Scientist: A methionine on the target, the bacterial transcriptional regulator MntR, lies where both helices of our minibinder meet it.

The target is: MLSQAVEDYLKTIYRLHNGDPVSTTEIAKTLGVSPASVTNMIKRLSGMGLVTHTAYHGVTLTDAGIKIALEIIRHHRLLETYLKEIMGYNWEEMHDEAETLEHHISEEFEDRLDEMLGYPTHDPHGDPIPSRDGRVPPSSTDPLTTFSEGESVLVHRLADSDPATLARLESFGILPRVRITLVNQPASDGSVRVRVGGVEHELSPDDAQSVYGVLART

The starting binder is: QPERERKALTEEEFEEQIDYHASPVLARGGKYPGFAGLTHEQIKAILRERFRPLYEENRRLAAEQAAQ

Co-folded model of the target and the binder:
Amino acid sequence: MLSQAVEDYLKTIYRLHNGDPVSTTEIAKTLGVSPASVTNMIKRLSGMGLVTHTAYHGVTLTDAGIKIALEIIRHHRLLETYLKEIMGYNWEEMHDEAETLEHHISEEFEDRLDEMLGYPTHDPHGDPIPSRDGRVPPSSTDPLTTFSEGESVLVHRLADSDPATLARLESFGILPRVRITLVNQPASDGSVRVRVGGVEHELSPDDAQSVYGVLART
Amino acid sequence: QPERERKALTEEEFEEQIDYHASPVLARGGKYPGFAGLTHEQIKAILRERFRPLYEENRRLAAEQAAQ
Repeated sequence: MLSQAVEDYLKTIYRLHNGDPVSTTEIAKTLGVSPASVTNMIKRLSGMGLVTHTAYHGVTLTDAGIKIALEIIRHHRLLETYLKEIMGYNWEEMHDEAETLEHHISEEFEDRLDEMLGYPTHDPHGDPIPSRDGRVPPSSTDPLTTFSEGESVLVHRLADSDPATLARLESFGILPRVRITLVNQPASDGSVRVRVGGVEHELSPDDAQSVYGVLART
Repeated sequence: QPERERKALTEEEFEEQIDYHASPVLARGGKYPGFAGLTHEQIKAILRERFRPLYEENRRLAAEQAAQ
């Protein structure tokens, strides 16, 4: 039986991995735990066959470790979708509650929630929800600022963790699966004017950089 | 991996799910925004309203998949 701490480590290593092994210093910083605690846990996880640790090279997940990490990420993202879409949580509240609940939901609750949400493939940010068998489809999207005046973009993802930015984008109607149109060419600073639902909004550079999508069909 | 066959709930199954999901909301009352002090039937009514668009869309998609 895996503890909450084991699950948190595996999820964290998965999220920090970017093609290179993850440093124990980065793990300690992210989880807010001592270096000694990280060293002990990594040794334990290695003994369970869930990670590989090589001195001076850091930590990587094994296939078994990846499967467990994706299961917890699936719980988290299903819970965020439920909390935001159904229970009326704001962006900060949904994340905090999902972090608390993700270790404690039953398979029955997960299955029923997945079914009632209509088998969602993406969470409220537009992040992919791993399938039950651990598959995460690749996603190819572009920042809003790479499109041109007159083009329509189908928003796929909001890539910013700042709740204030997410709330502001939401107040404009900018959410995943929404179509927006660039009213002008993006400025050199990254700002851009867009039309959403017939209403024009000026997006600051910070707001615009959080929006990712694909060219919408004409 | 093969795409899962999309399953559509009947109205009876949908109501059973509403009852299932309402129980944790009742137990946690004031934690959820706008659910404090509500009766079980009031909670079910709200959840039914919020889940119904997803339920209806899923039925439509399942019918389209079956027709292919």

What surrounds that methionine?

Colleague: Binder F14, Q17, I18 and F51 gather around it, at target M116. Nearby, the target offers nonpolar I86, M87 and F109 and charged R112 and E115. All structures and outcomes here are computed, so however plausible they seem, none is a measurement.

Scientist: What happens in the opening round, with binder replacements H21F, G30L and L54Y?

Colleague: The result is superior by the score and becomes the baseline for further replacements. F21 keeps histidine's contacts with target R112 and L113 and adds Y82, F109 and M116, a largely nonpolar patch that probably suits phenylalanine. L30 reaches target Y82 and M87, while Y54 hydrogen-bonds to target E85. No single replacement can take the credit.

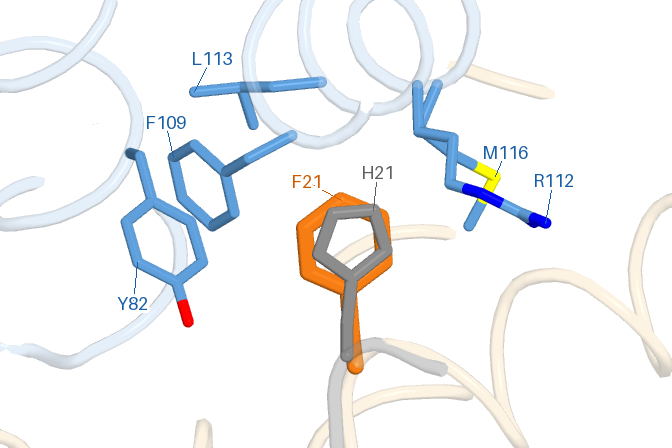
H21F is shown with the old side chain gray, the new one orange, and target Y82, F109, R112, L113 and M116 blue. These views use one predicted model apiece and draw its polar contacts as dashes; the description keeps to bonds found in a majority of the models.

Scientist: What about Q17F, K31R, Y32F and Y54H?

Colleague: That is far inferior by the score, so the baseline stays. Phenylalanine cannot make Q17's hydrogen bonds to target R112 and E115. H54 still bonds to target E85 but leaves I86. Although R31's backbone bonds to target Y89, F32 loses a bond to target M87, and the whole pose shifts.

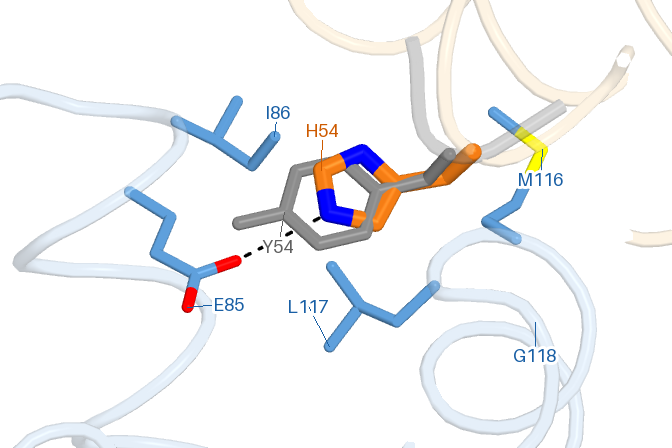
Y54H appears beside target E85, I86 and L117.

Scientist: And K7L, F14V and F35W?

Colleague: By the score, this round is inferior and is dropped. F14 rests against target M116, which the smaller valine only grazes, a plausible cause. W35 contacts target M87 just as phenylalanine does, and binder position 7 stays marginal.

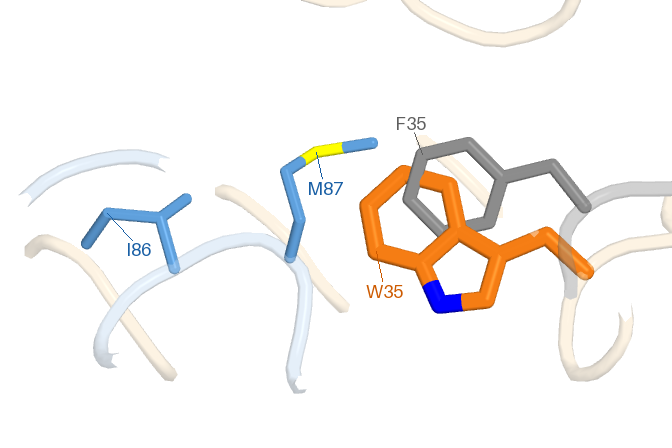
F35W is shown with target I86 and M87.

Scientist: How do K7W, R50I and Y54W fare?

Colleague: They are far inferior by the score, and the binder cannot be placed reliably. In the baseline, R50 hydrogen-bonds to the backbone of target I86, and Y54 to target E85. Removing those donor groups may matter, but the new contacts are unknown.

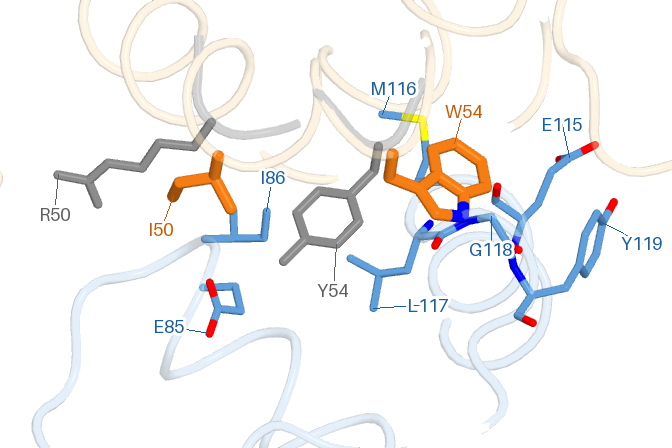
Y54W and R50I are laid onto the earlier pose near target E85, I86 and L117.

Scientist: What do F21D, K31T and Y32Q give?

Colleague: A design far inferior by the score, with no trustworthy pose. Aspartate would put a charge where F21 nestles among target Y82, F109 and L113, and burying charge is generally costly. Binder Y32's ring, which lies against target M87 and Y89, also goes.

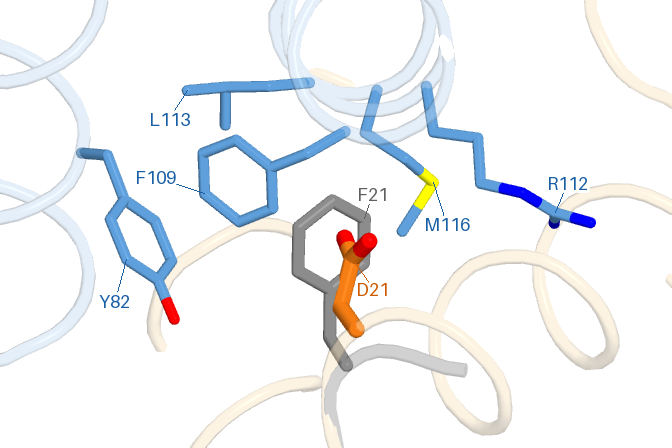
F21D is overlaid on the earlier pose among target Y82, F109, R112, L113 and M116.

Scientist: Suppose we take K31P, Y32F, A36P and G37D.

Colleague: That set is superior by the score and carries forward. P31's backbone hydrogen-bonds to target Y89, which binder P33 now touches. F32 keeps its packing on target M87 but gives up tyrosine's hydrogen bond and Y89 contact. Binder L30 and F35 leave M87, with L30 moving to target L83, E97 and L101. P36 and D37 make no lasting contact. The prolines may stiffen the loop in a useful shape.

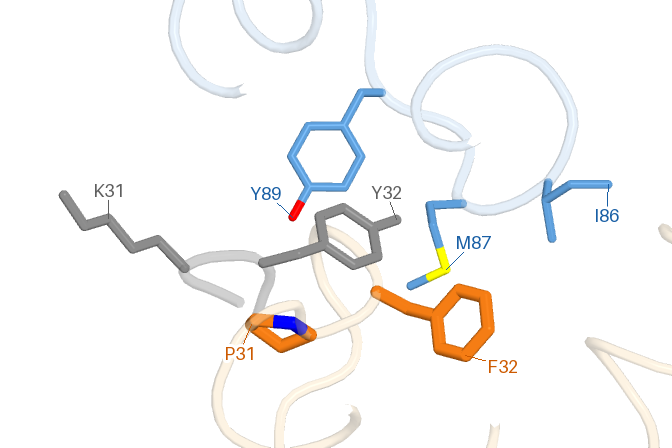
Y32F and K31P appear near target I86, M87 and Y89, with the old binder laid onto the new pose.

Scientist: What comes of E3L and F14A?

Colleague: The pair is inferior by the score and is set aside. Binder position 3 has no stable contact either way, while alanine scarcely reaches target M116. As with valine, binder Y55 picks up M116, apparently without making up for the lost ring.

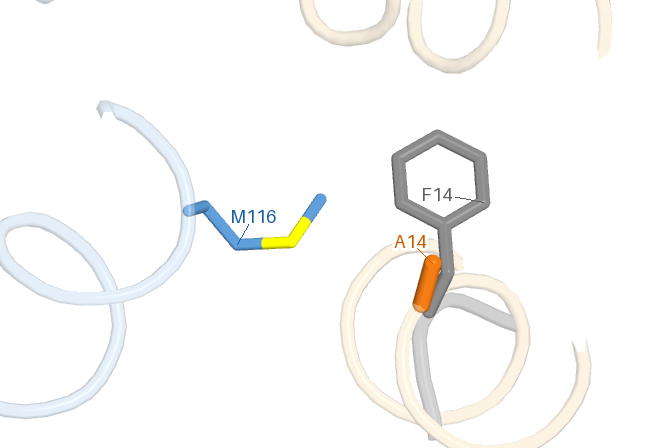
F14A is shown beside target M116.

Scientist: And R6D, L9I, F21Y and L47E?

Colleague: Far inferior by the score, with no dependable placement. Tyrosine adds a hydroxyl to F21's snug site, and E47 puts charge near target I86 and M87. Binder R6, which bonds to the backbone of target G118, and L9, against target E115, change too, so the cause is unresolved.

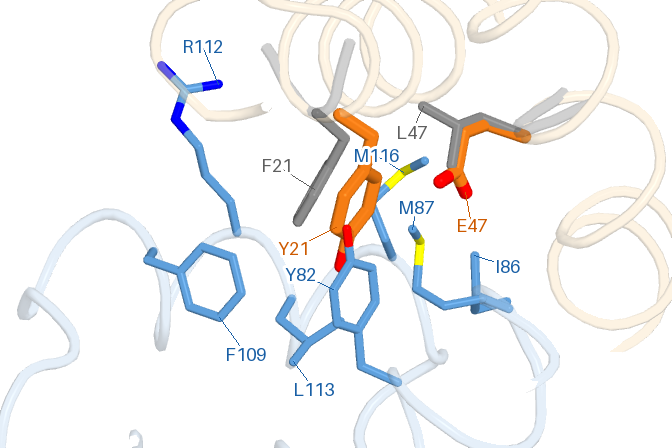
F21Y and L47E are laid onto the earlier pose near target Y82, I86, M87 and F109.

Scientist: How about E3Q, L30M, P33Y and N58W?

Colleague: By the score they are far inferior. M30 trades leucine's site at target L83, E97 and L101 for Y82 and F109, and Y33 loses proline's contact with target Y89. W58 adds target Y119, but binder R6 loses its bond to target G118. Q3 stays free. A disturbed central loop is one possible explanation.

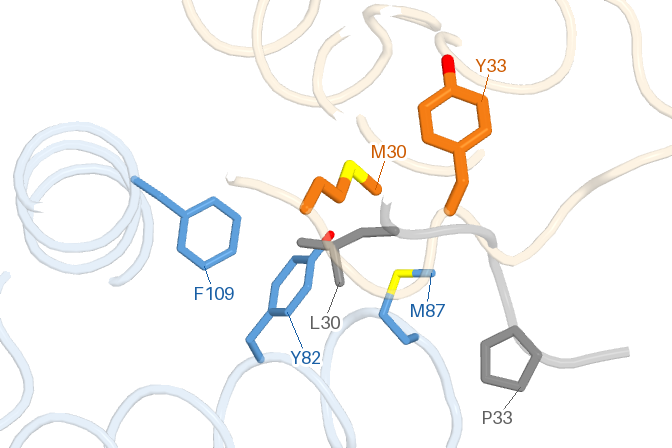
L30M and P33Y appear with target Y82, M87 and F109, the old binder laid onto the new pose.

Scientist: What follows from L9Y, F32V and P33L?

Colleague: The variant is inferior by the score. Y9 gains a hydrogen bond to target E115, but V32 and L33 let go of target M87 and Y89, and binder P31 loses its backbone bond. The loop's losses seem to outweigh the gain.

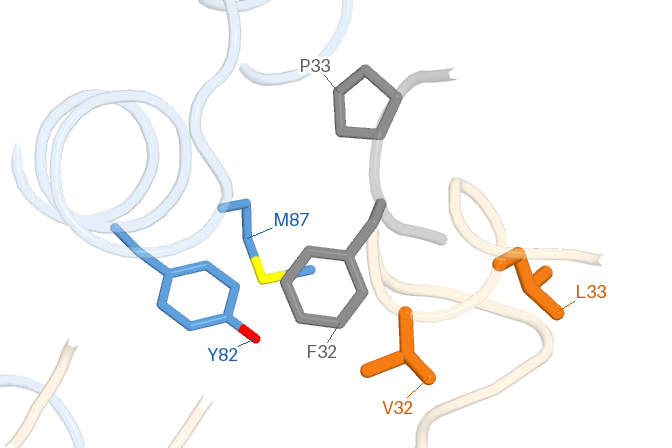
P33L and F32V appear near target Y82 and M87, the old binder laid onto the new pose.

Scientist: And a round with R4K, L26M, L30K and R50K?

Colleague: Also inferior by the score. K30 exchanges leucine's packing for a salt bridge to target E97, while K50 lacks arginine's bond to the backbone of target I86. Binder P31's bond goes too. M26 keeps target F109, and K4 stays free. A new salt bridge evidently guarantees nothing.

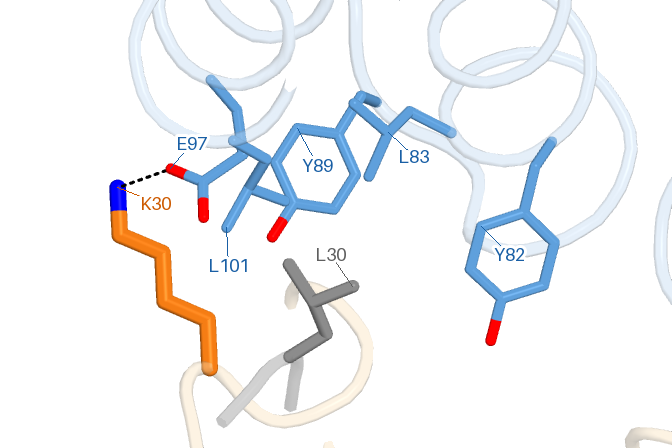
L30K is shown among target L83, Y89, E97 and L101.

Scientist: Where do L9G, F14S and L30I land?

Colleague: They are far inferior by the score, and the pose is uncertain. Glycine and serine remove the bulk that L9 and F14 lay against target E115 and M116, which may explain it. Isoleucine's fit in the loop cannot be judged separately.

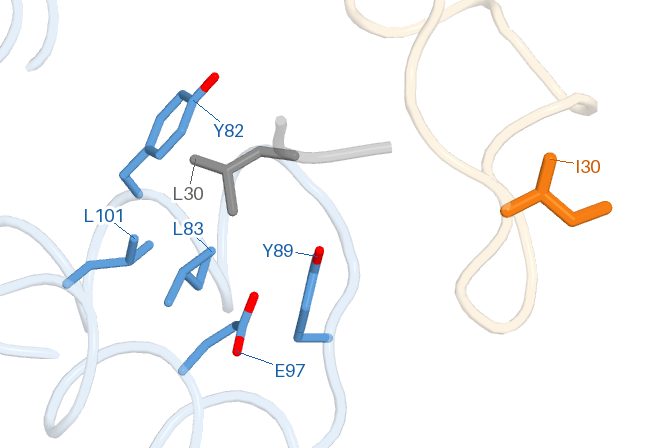
L30I is overlaid on the earlier pose near target L83, E97 and L101.

Scientist: What about Q17H, P33Y and R50Y?

Colleague: This too is far inferior by the score, without a credible pose, and the baseline holds. Q17 bonds to target R112 and E115, R50 to target I86, and P33 sits against target Y89. Aromatic rings probably cannot reproduce that geometry.

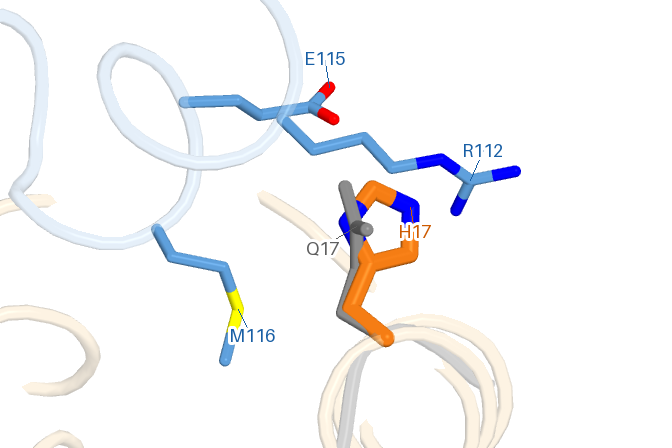
Q17H is laid onto the earlier pose beside target R112, E115 and M116.

Scientist: How do K7R and P24F do?

Colleague: They are superior by the score, and both join the baseline. R7 forms a salt bridge with target E115, whereas lysine only brushes target Y119. F24 covers target I105 and F109, where proline makes no stable contact, and removing a helical proline may also help. Binder V25 and R50 gain contacts with target M87, though binder L26 leaves F109. The two replacements' shares are unknown.

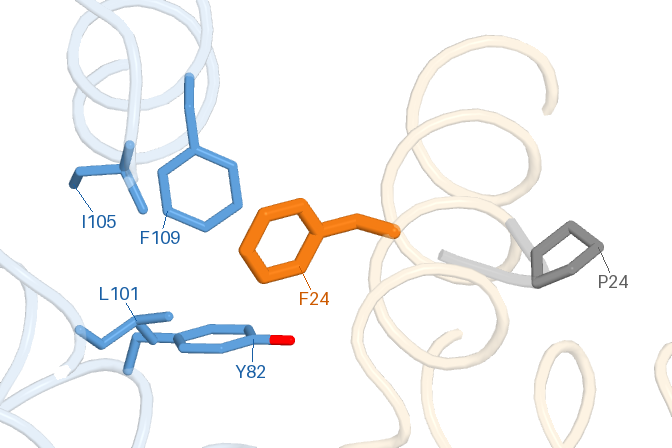
P24F appears with target Y82, L101, I105 and F109, the old binder laid onto the new pose.

Scientist: And Q17I with I18L?

Colleague: Inferior by the score, so neither is kept. I17 still touches target M116 but cannot hydrogen-bond to R112 or E115, and L18 loses isoleucine's contact with M116. Both polarity and side-chain shape may count here.

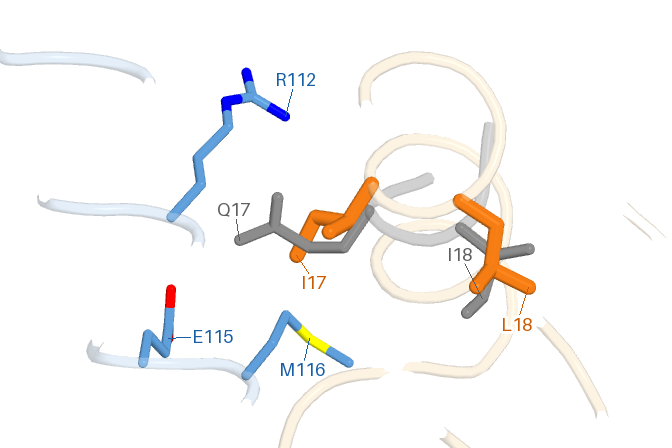
Q17I and I18L are shown with target R112, E115 and M116.

Scientist: What do L30P and Y54F do?

Colleague: They come out about level by the score, leaving the baseline unchanged. P30 keeps target E97 and L101 and swaps M87 for Y89. F54 keeps target I86 and L117 and adds E85. In this baseline Y54 makes no hydrogen bond, which may be why its hydroxyl seems dispensable.

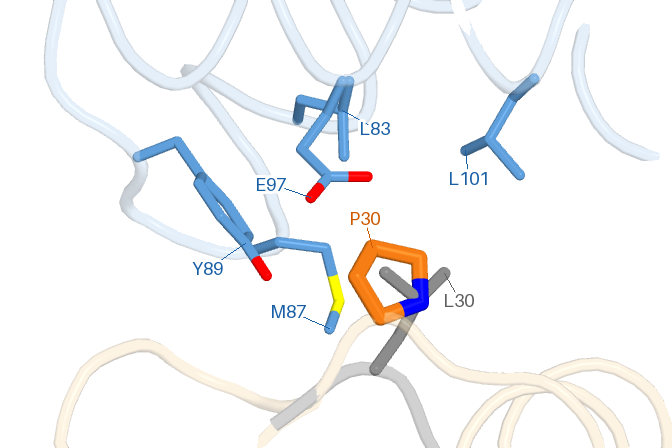
L30P is shown among target M87, Y89, E97 and L101.

Scientist: What about P2A, R28M, Q42E and Y54K?

Colleague: By the score it is roughly a tie, and they are not adopted. K54 preserves packing on target I86 and L117, presumably through its carbon chain, and forms a salt bridge with E85. M28 gives up arginine's contact with target H104, binder F24 and F51 lose some packing, and A2 and E42 stay off the target. Gains and losses may cancel.

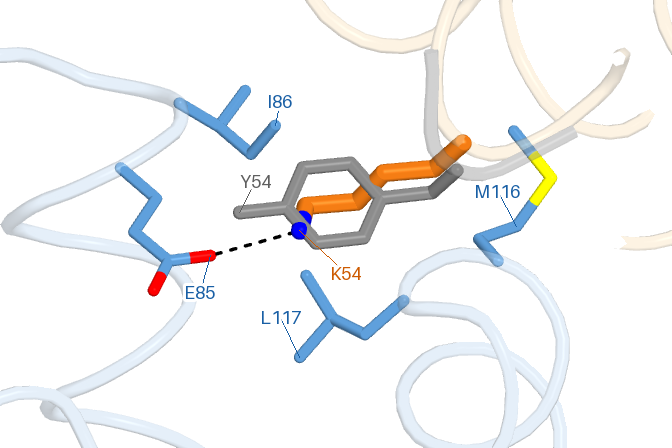
Y54K appears beside target E85, I86, M116 and L117.

Scientist: Which design is best overall?

Colleague: The one carrying K7R, H21F, P24F, G30L, K31P, Y32F, A36P, G37D and L54Y. It is far superior to the start by the score, and its interface is predicted with confidence.

Its sequence is: QPERERRALTEEEFEEQIDYFASFVLARGLPFPGFPDLTHEQIKAILRERFRPYYEENRRLAAEQAAQ

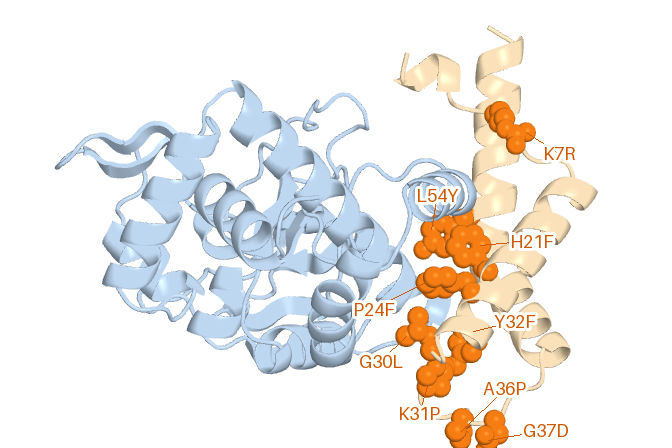
The final complex shows the target in pale blue and the binder in pale orange, with side chains that differ from the start as orange spheres.

Scientist: So what does this target want from a binder?

Colleague: The predictions favor broad nonpolar cover, though grouped replacements make each preference an inference. Binder F14, I18, F21 and F51 surround target M116, and F21 and F24 cover target F109. In the loop, a nonpolar residue at 30, such as leucine or proline, followed by P31, F32 and P33, suits target L101, M87 and Y89. Polar anchors complete the interface: Q17 for target R112 and E115, R7 for E115, and R50 for the target backbone at I86 and M87. Binder position 54 tolerates tyrosine, phenylalanine or lysine, all reaching target I86 and L117. The predictions disfavor designs that shrink F14, put a charge or hydroxyl on position 21, replace P33, or give up the hydrogen bonds of Q17 and R50.